Target, a PolC-type DNA polymerase III from Methanococcus: MYVFLDTETTGLHPGQIAQLSYLVTDEDLNLKKVFNQYYSVDHMSRSAAKVHGLTMEILDELSNGMTFEDTVDEVREDLEDSVIIGHNISFDIRFLKAEFERLGPEYVPKDKFCTMFHFTPICKLPGQKRYKRPKLVELMEFLEQCPNEGLEFTKKAYGCSEVGFHDARYDTGILYLCYKKGVLMNHIKKD

Starting design, a 65-residue minibinder: DDFEEEFKEIYTDFTNGELPDILEDGKNNGFSEDEVYERLEEIFDIDDRKEMKEKLKEFMEEVEQ

Predicted structure:
């Protein structure tokens, strides 16, 4: 199984996940499951809240008081035997490990695929010492992935009427569409 | 309003692009990951955008030494 994953977090240092969004697919990239959960958290850095808008008060409302622990068995099962795909996925994996570690069992992904690192030598964006790491929006542009197609896909997949460009659901949806384009255009080899 | 959007862009570009390189460069130059995270969070909490950008640039140079 493949899991296309993105998080909003409590800061830069691996702490807590504020929003976890992912799409589960088979190896032919057929969508099998969608997941989106907001969590109540114990802290929130000022700068992170400025970026994603998820204060502790907002998270308490959106999560209905749920914490990562309340979904940990479902998330562990979804991720256990899956390739975890994301843009700068190591960032998200550090937060997942921090959350799982507080609850006991260590989390070790079966495998991971970082679209940021994979596409750095392909996009060849000018950088100082090395090619610039592409932002997700720059990867979208390179692959000619339509942002509005990503928005409509995300709304349909998650069954929501409204999602913004800074929402983990949108980033997960567009990540999935970009991965599919990468395979179609022979930039990504599937085994 | 313009400052808020500029901050979001800077923070997002940094976390999605440069953070892995800074953590690696920092490790190679004697900065623990915890030190890097702490310094960056202090820098991003600076309210004055000119000062924040200046401190970020200075830290990036320090990490690369």
């Amino acid at each position: 199984m493949y899991v296309f994953l993105d998080t909003e977090t409590t800061g830069l240092h691996p702490g807590q996940i504020a929003q976890l969004s992912y799409l589960v697919t088979d190896e032919d990239l057929n969508l099998k499951k969608v997941f989106n959960q907001y969590y109540s958290v114990d802290h929130m850095s000022r700068s992170a809240a400025k970026v994603h808008g998820l204060t502790m008060e907002i998270l308490d409302e959106l999560s209905n008081g749920m914490t990562f622990e309340d979904t940990v068995d479902e998330v562990r099962e979804d991720l256990e035997d899956s390739v975890i795909i994301g843009h700068n996925i190591s960032f998200d994996i550090r937060f997942l490990k921090a959350e799982f570690e507080r609850l006991g069992p260590e989390y070790v992904p079966k495998d991971k695929f970082c679209t940021m690192f994979h596409f750095t030598p392909i996009c060849k964006l000018p950088g100082q010492k090395r090619y610039k790491r592409p932002k997700l929006v720059e990867l979208m542009e390179f692959l000619e992935q339509c942002p509005n197609e990503g928005l409509e896909f995300t709304k349909k997949a998650y069954g929501c009427s409204e999602v913004g460009f800074h929402d983990a659901r949108y980033d997960t949806g567009i990540l999935y569409l970009c991965y599919k384009k990468g395979v179609l255009m022979n930039h990504i080899k599937k085994d | 309003d313009d400052f808020e959007e500029e901050f979001k862009e800077i923070y997002t570009d940094f976390t999605n692009g440069e953070l892995p390189d800074i953590l690696e460069d920092g490790k190679n130059n004697g900065f623990s990951e915890d030190e890097v995270y702490e310094r960056l969070e202090e820098i991003f909490d600076i309210d004055d955008r000119k000062e924040m950008k200046e401190k970020l640039k200075e830290f990036m140079e320090e990490v690369e030494q």

The site combines a loop bearing target L12, H13 and P14, a helix bearing R46, S47 and V51, a patch around N88 and F91, and a basic stretch from R130 to K135. The binder meets it mainly with its first three helices. All structures and outcomes here are computed, and none is measured.

## Step 1: T15L/E54R

Binder T15, in helix 1, hydrogen-bonds through its backbone to target N88, while E54, in helix 4, has no lasting target contact. Predicted affinity is essentially unchanged, and the starting design remains the running best. L15 keeps the bond, which needs no particular side chain, and adds contact with target F91 to no evident benefit. R54 stays clear of the target.

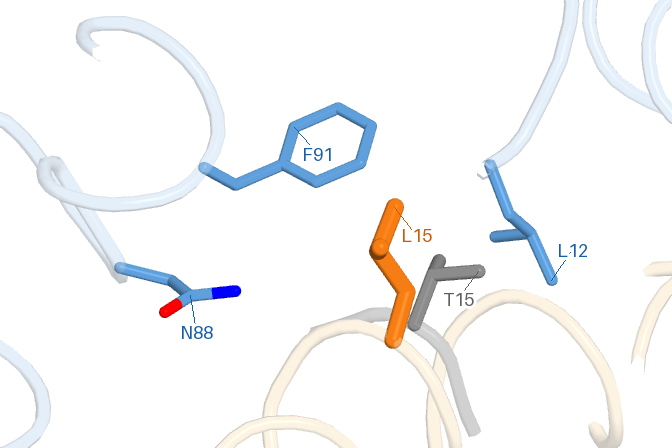
T15L with target L12, N88 and F91; close-ups show old side chains in gray, new ones in orange and target residues in blue. In every panel, a dashed line is a polar contact in that particular model; the description keeps to bonds found in a majority of the models.

## Step 2: F44L

Binder F44, in helix 3, rests against target L12. Its replacement is predicted to boost binding and is carried forward. L44 only grazes target L12 and S47, but binder Y11 gains target A48 and binder D25 pairs with target R130, while binder D13 loses some packing against target K135. Removing the ring may let neighboring residues settle more favorably.

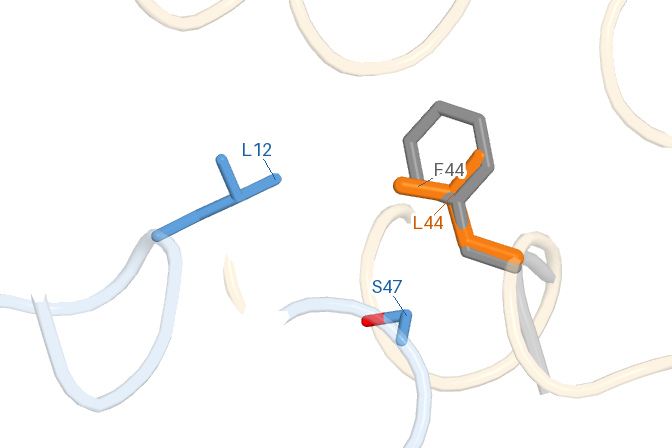
F44L beside target L12 and S47.

## Step 3: N16D/D21K/D34Q/L44V

Binder N16 brushes target H87, N88, M116, P134 and K135, and D21 forms salt bridges with target R130 and R133. Binder D34 hydrogen-bonds to target H13, and L44 lies lightly against target L12 and S47.

The modelled interaction gets much weaker, and the set is discarded. The binder adopts a different pose, in which Q34 leans on target H13 and the other new residues have no stable contact. Placing lysine opposite arginines is a plausible cause, though not an isolated one.

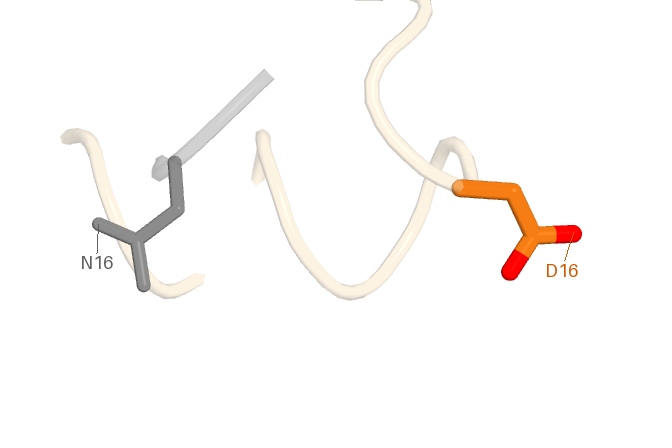
N16D, with the old binder laid onto the new pose and no target residue near enough to draw.

## Step 4: P20D/D25A

Both positions are in helix 2, where binder P20 lies against target N88 and F117, and D25 pairs with target R130. This variant comes out ahead in the prediction and becomes the running best.

D20 forms a salt bridge with target R94, which binder E33 gives up, and A25 leaves the interface. Helix 1 gains contacts with target L12, P134 and K135, while helix 3 loses some with L12. Aspartate suits both an arginine neighbor and the start of a helix, but either mutation could be responsible.

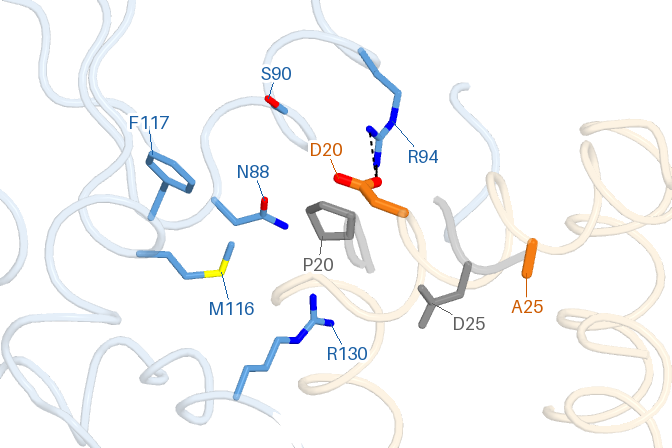
P20D/D25A with target N88, S90, R94, M116, F117 and R130.

## Step 5: K8D/E18Q/L19R/D45H

Binder K8 lies against target V51, E18 skims target R133, and L19 nestles against target L12 and F91. Binder D45 touches target R46 and bonds to it through the backbone.

Predicted affinity falls sharply, so none of these is kept. H45 hydrogen-bonds along target S45 to S47, and Q18 to target K132 and R133. However, D8 only grazes the target, R19 disengages, and binder F7 loses target V51. The new polar contacts probably cannot make up for the lost hydrophobic packing.

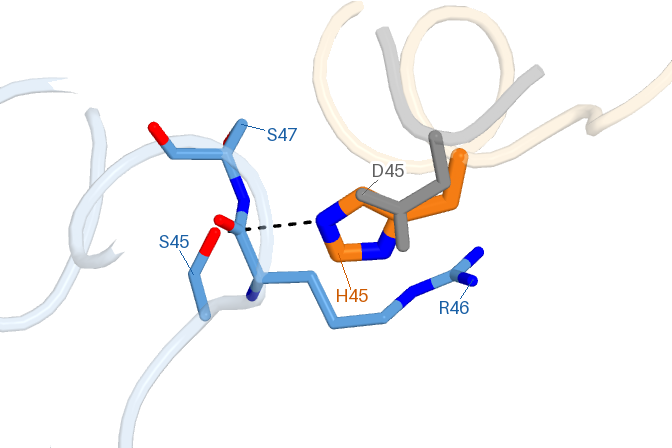
D45H beside target S45, R46 and S47.

## Step 6: F7V/E9F/D13E/L44Y

In the running best, binder F7 covers target S47, K50 and V51, E9 and D13 form salt bridges with target K135, and L44 meets target S47. The variant is expected to be a far weaker binder and is dropped.

V7 no longer reaches the target, and binder Y11 loses target S47 and A48. F9 lies against target K132 and K135, E13 just brushes K132, and Y44 touches target L12. Lost aromatic coverage and lost charge pairing could both contribute.

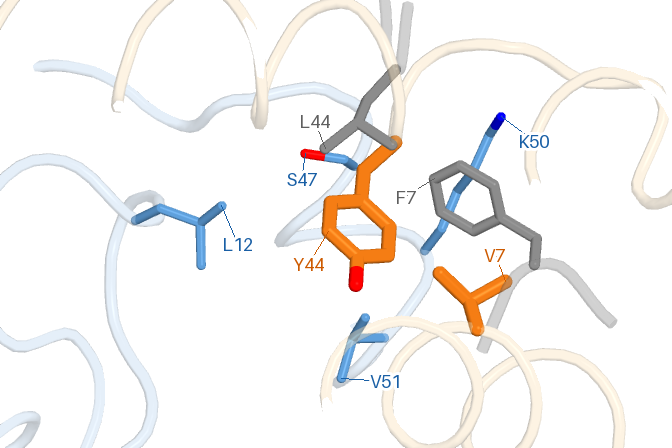
F7V/L44Y with target L12, S47, K50 and V51.

## Step 7: T15L/D34E/D47E/K50E

Binder T15 now touches target F91 as well as bonding to N88. Binder D34 bonds to target H13, D47 pairs with target R46, and the binder's K50 has no lasting contact.

The prediction is about level, and the running best stands. L15, E34 and E47 reproduce the old contacts and E50 stays free, which likely explains the tie. Elsewhere, binder N16 gains a bond to target H87, while binder D45 lets go of target R46.

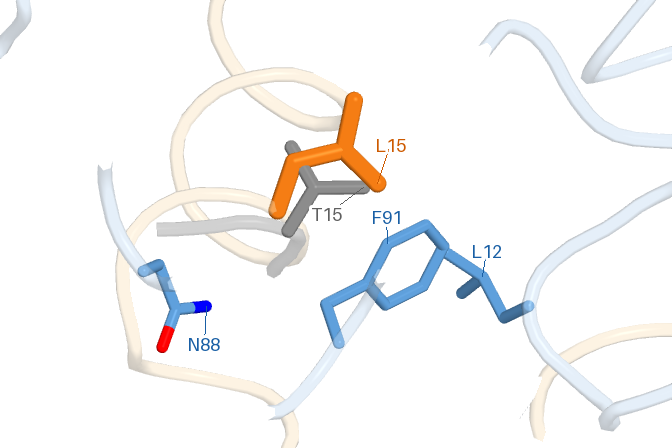
T15L near target L12, N88 and F91.

## Step 8: D21N

Binder D21, in helix 2, forms salt bridges with target R130 and R133. The mutation is predicted to diminish binding and is not kept. N21 manages a hydrogen bond to target R133, but the salt bridges are gone, and binder D45 loses packing against target R46. Asparagine is nearly the same size as aspartate, so the missing negative charge is the likely cause.

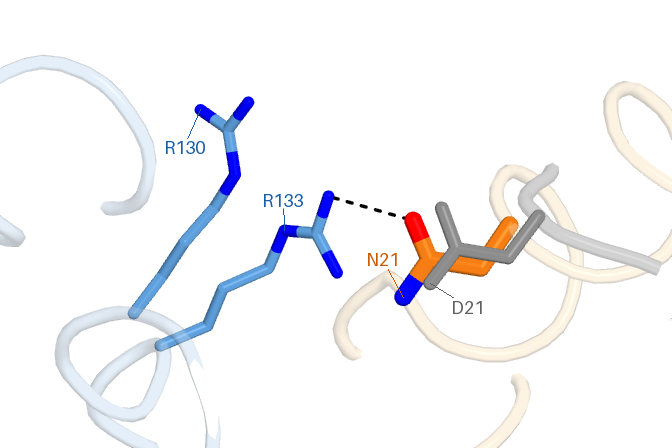
D21N beside target R130 and R133.

## Step 9: D47E

Binder D47, in the loop after helix 3, pairs with target R46. Predicted affinity holds steady, and the aspartate is retained. The longer E47 makes only glancing contact with that arginine, suggesting that this salt bridge contributes little.

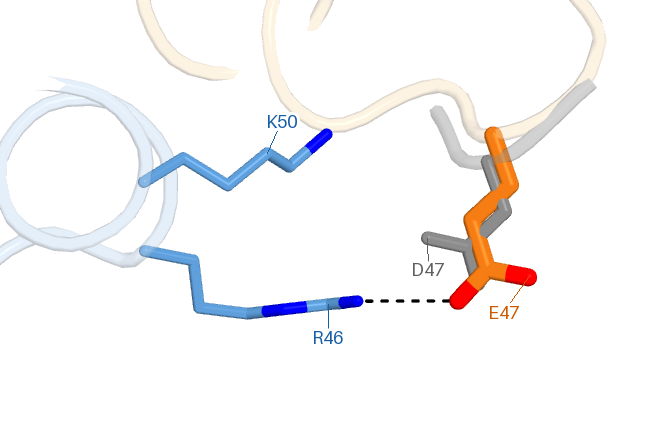
D47E with target R46 and K50.

## Step 10: Y11I/L40M

Binder Y11, in helix 1, spans target L12, S47, A48 and V51, while L40, in helix 3, merely brushes target L12. The pair comes out far behind in the prediction and is rejected.

I11 retains only target V51, and M40 has no stable contact. Isoleucine probably lacks the reach to bridge the target's loop and helix, although L40M may share in the loss.

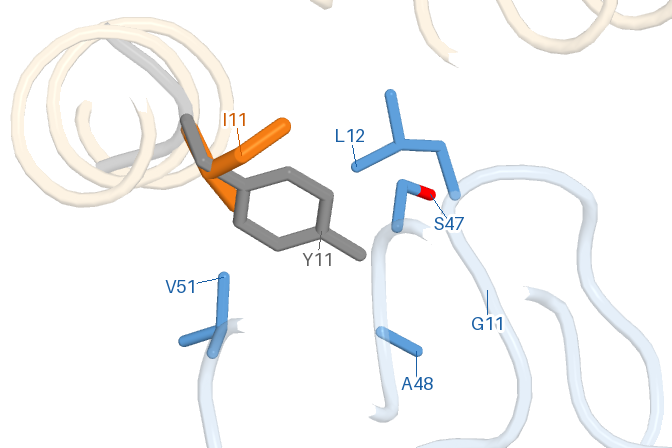
Y11I among target G11, L12, S47, A48 and V51.

## Step 11: T12G/T15L/E38T/E64F

Binder T12 rests against target K135, and T15 meets target N88 and F91. Binder E38 and E64 have no lasting target contact. The modelled interaction gets stronger, and all four mutations are carried forward.

G12 only skims target K135, L15 keeps the threonine's contacts, and T38 and F64 remain off the interface. Binder N16 gains a hydrogen bond to target H87, but that bond also appeared in steps 7 and 10, and earlier sets containing T15L were neutral. The contacts do not explain this gain.

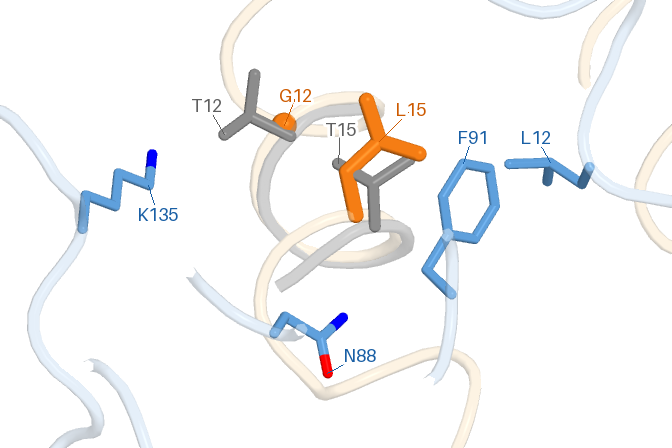
T15L/T12G with target L12, N88, F91 and K135.

## Step 12: D47E

In the new running best, binder D47 still pairs with target R46. The modelled interaction is about as strong with glutamate, and the mutation is not adopted. E47 has no stable target contact, binder D45 loses packing against target R46, and binder Y37 gains a bond to target R94. Again, the salt bridge looks dispensable.

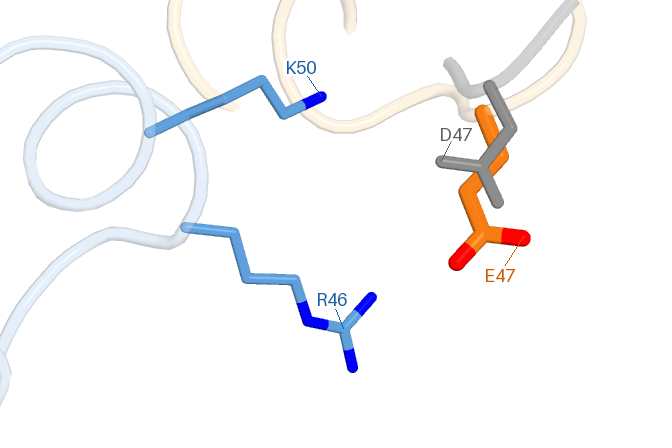
D47E near target R46 and K50.

## Step 13: K27R/E33D

Neither binder K27, in helix 2, nor E33, in helix 3, holds a contact with the target. No real change in binding is predicted, so the running best stays. R27 and D33 also stay clear, and swaps that preserve charge away from the interface plausibly matter little.

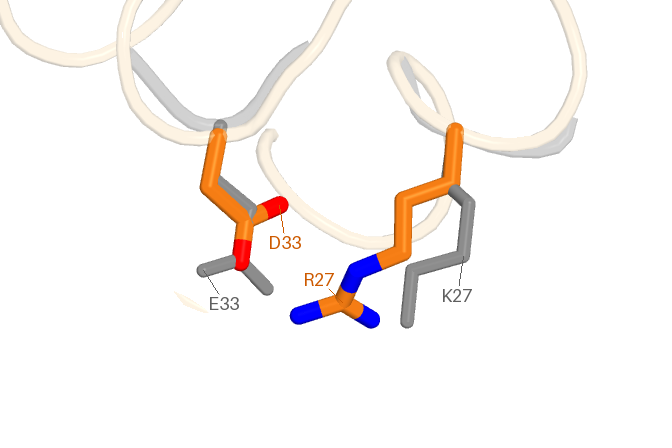
K27R/E33D, with no target residue close enough to draw.

## Step 14: N16F/G17N

Binder N16, at the end of helix 1, hydrogen-bonds to target H87 and the backbone of R133 and P134, and lies against M116 and K135. Binder G17, in the following loop, grazes target N88, M116 and R133.

Predicted affinity falls, and the pair is set aside. F16 touches only target N88, while N17 makes backbone hydrogen bonds with target R133. Binder F14 and L19 lose target L12, and binder Y11 loses target A48. A phenyl ring cannot replace the amide's hydrogen bonds, and losing glycine may also strain the turn.

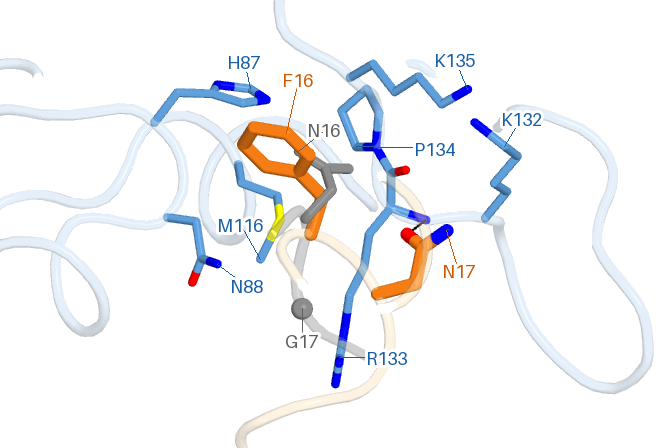
N16F/G17N with target H87, N88, M116 and K132 to K135.

## Step 15: K8Y/Y11W/D13E/D34Y

Binder K8 touches target V51, and Y11 spans target L12, S47, A48 and V51. Binder D13 pairs with target K135, and D34 lightly contacts target H13. This set is expected to be a much weaker binder and is discarded.

Y8 keeps target V51 and bonds to the backbone of target K50, and Y34 rests on target H13. W11 loses target A48, and E13 touches target K135 without a salt bridge. The larger rings may fit poorly, but no single mutation can be blamed.

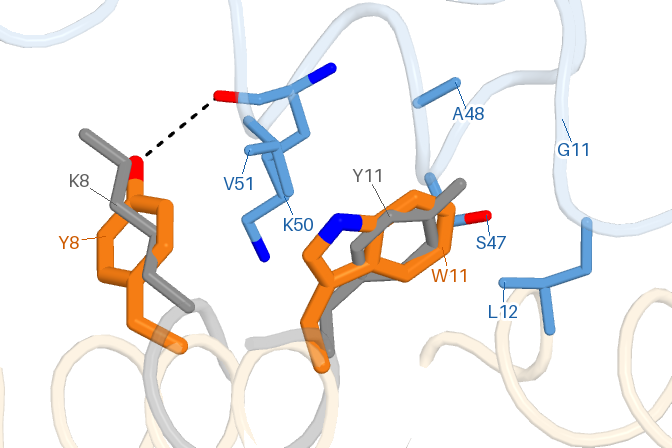
Y11W/K8Y with target G11, L12, S47, A48, K50 and V51.

## The resulting design

The overall best comes from step 11 and carries T12G/T15L/P20D/D25A/E38T/F44L/E64F. Its interface is confidently modelled, and it is predicted to bind far more strongly than the starting design.

Final sequence: DDFEEEFKEIYGDFLNGELDDILEAGKNNGFSEDEVYTRLEEILDIDDRKEMKEKLKEFMEEVFQ

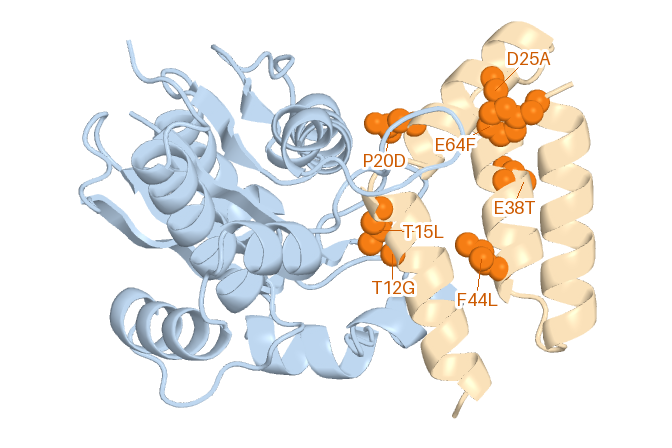
The final complex, with the target pale blue, the binder pale orange and side chains that differ from the start as orange spheres.

## What this target wants

The predictions favor a hydrophobic face over target L12, S47, A48, V51 and F91, supplied by binder F7, Y11, F14, L19 and Y37. At binder position 44, they prefer leucine to phenylalanine. Beside this face, they favor a small polar side chain at binder position 16, where asparagine bonds to target H87 and nearby backbone.

Acidic side chains suit the target's basic rim: binder D21 faces R130 and R133, D20 faces R94, and E9 and D13 face K135. The evidence is cleanest for D21, whereas the salt bridge from binder D47 to target R46 appears optional.

The predictions argue against removing the charge at binder position 21. More tentatively, because these mutations came in groups, they disfavor shrinking F7, resizing Y11, placing a charge at 19, lengthening D13 or crowding the turn at 16 and 17. New contacts elsewhere did not rescue variants that disturbed these positions.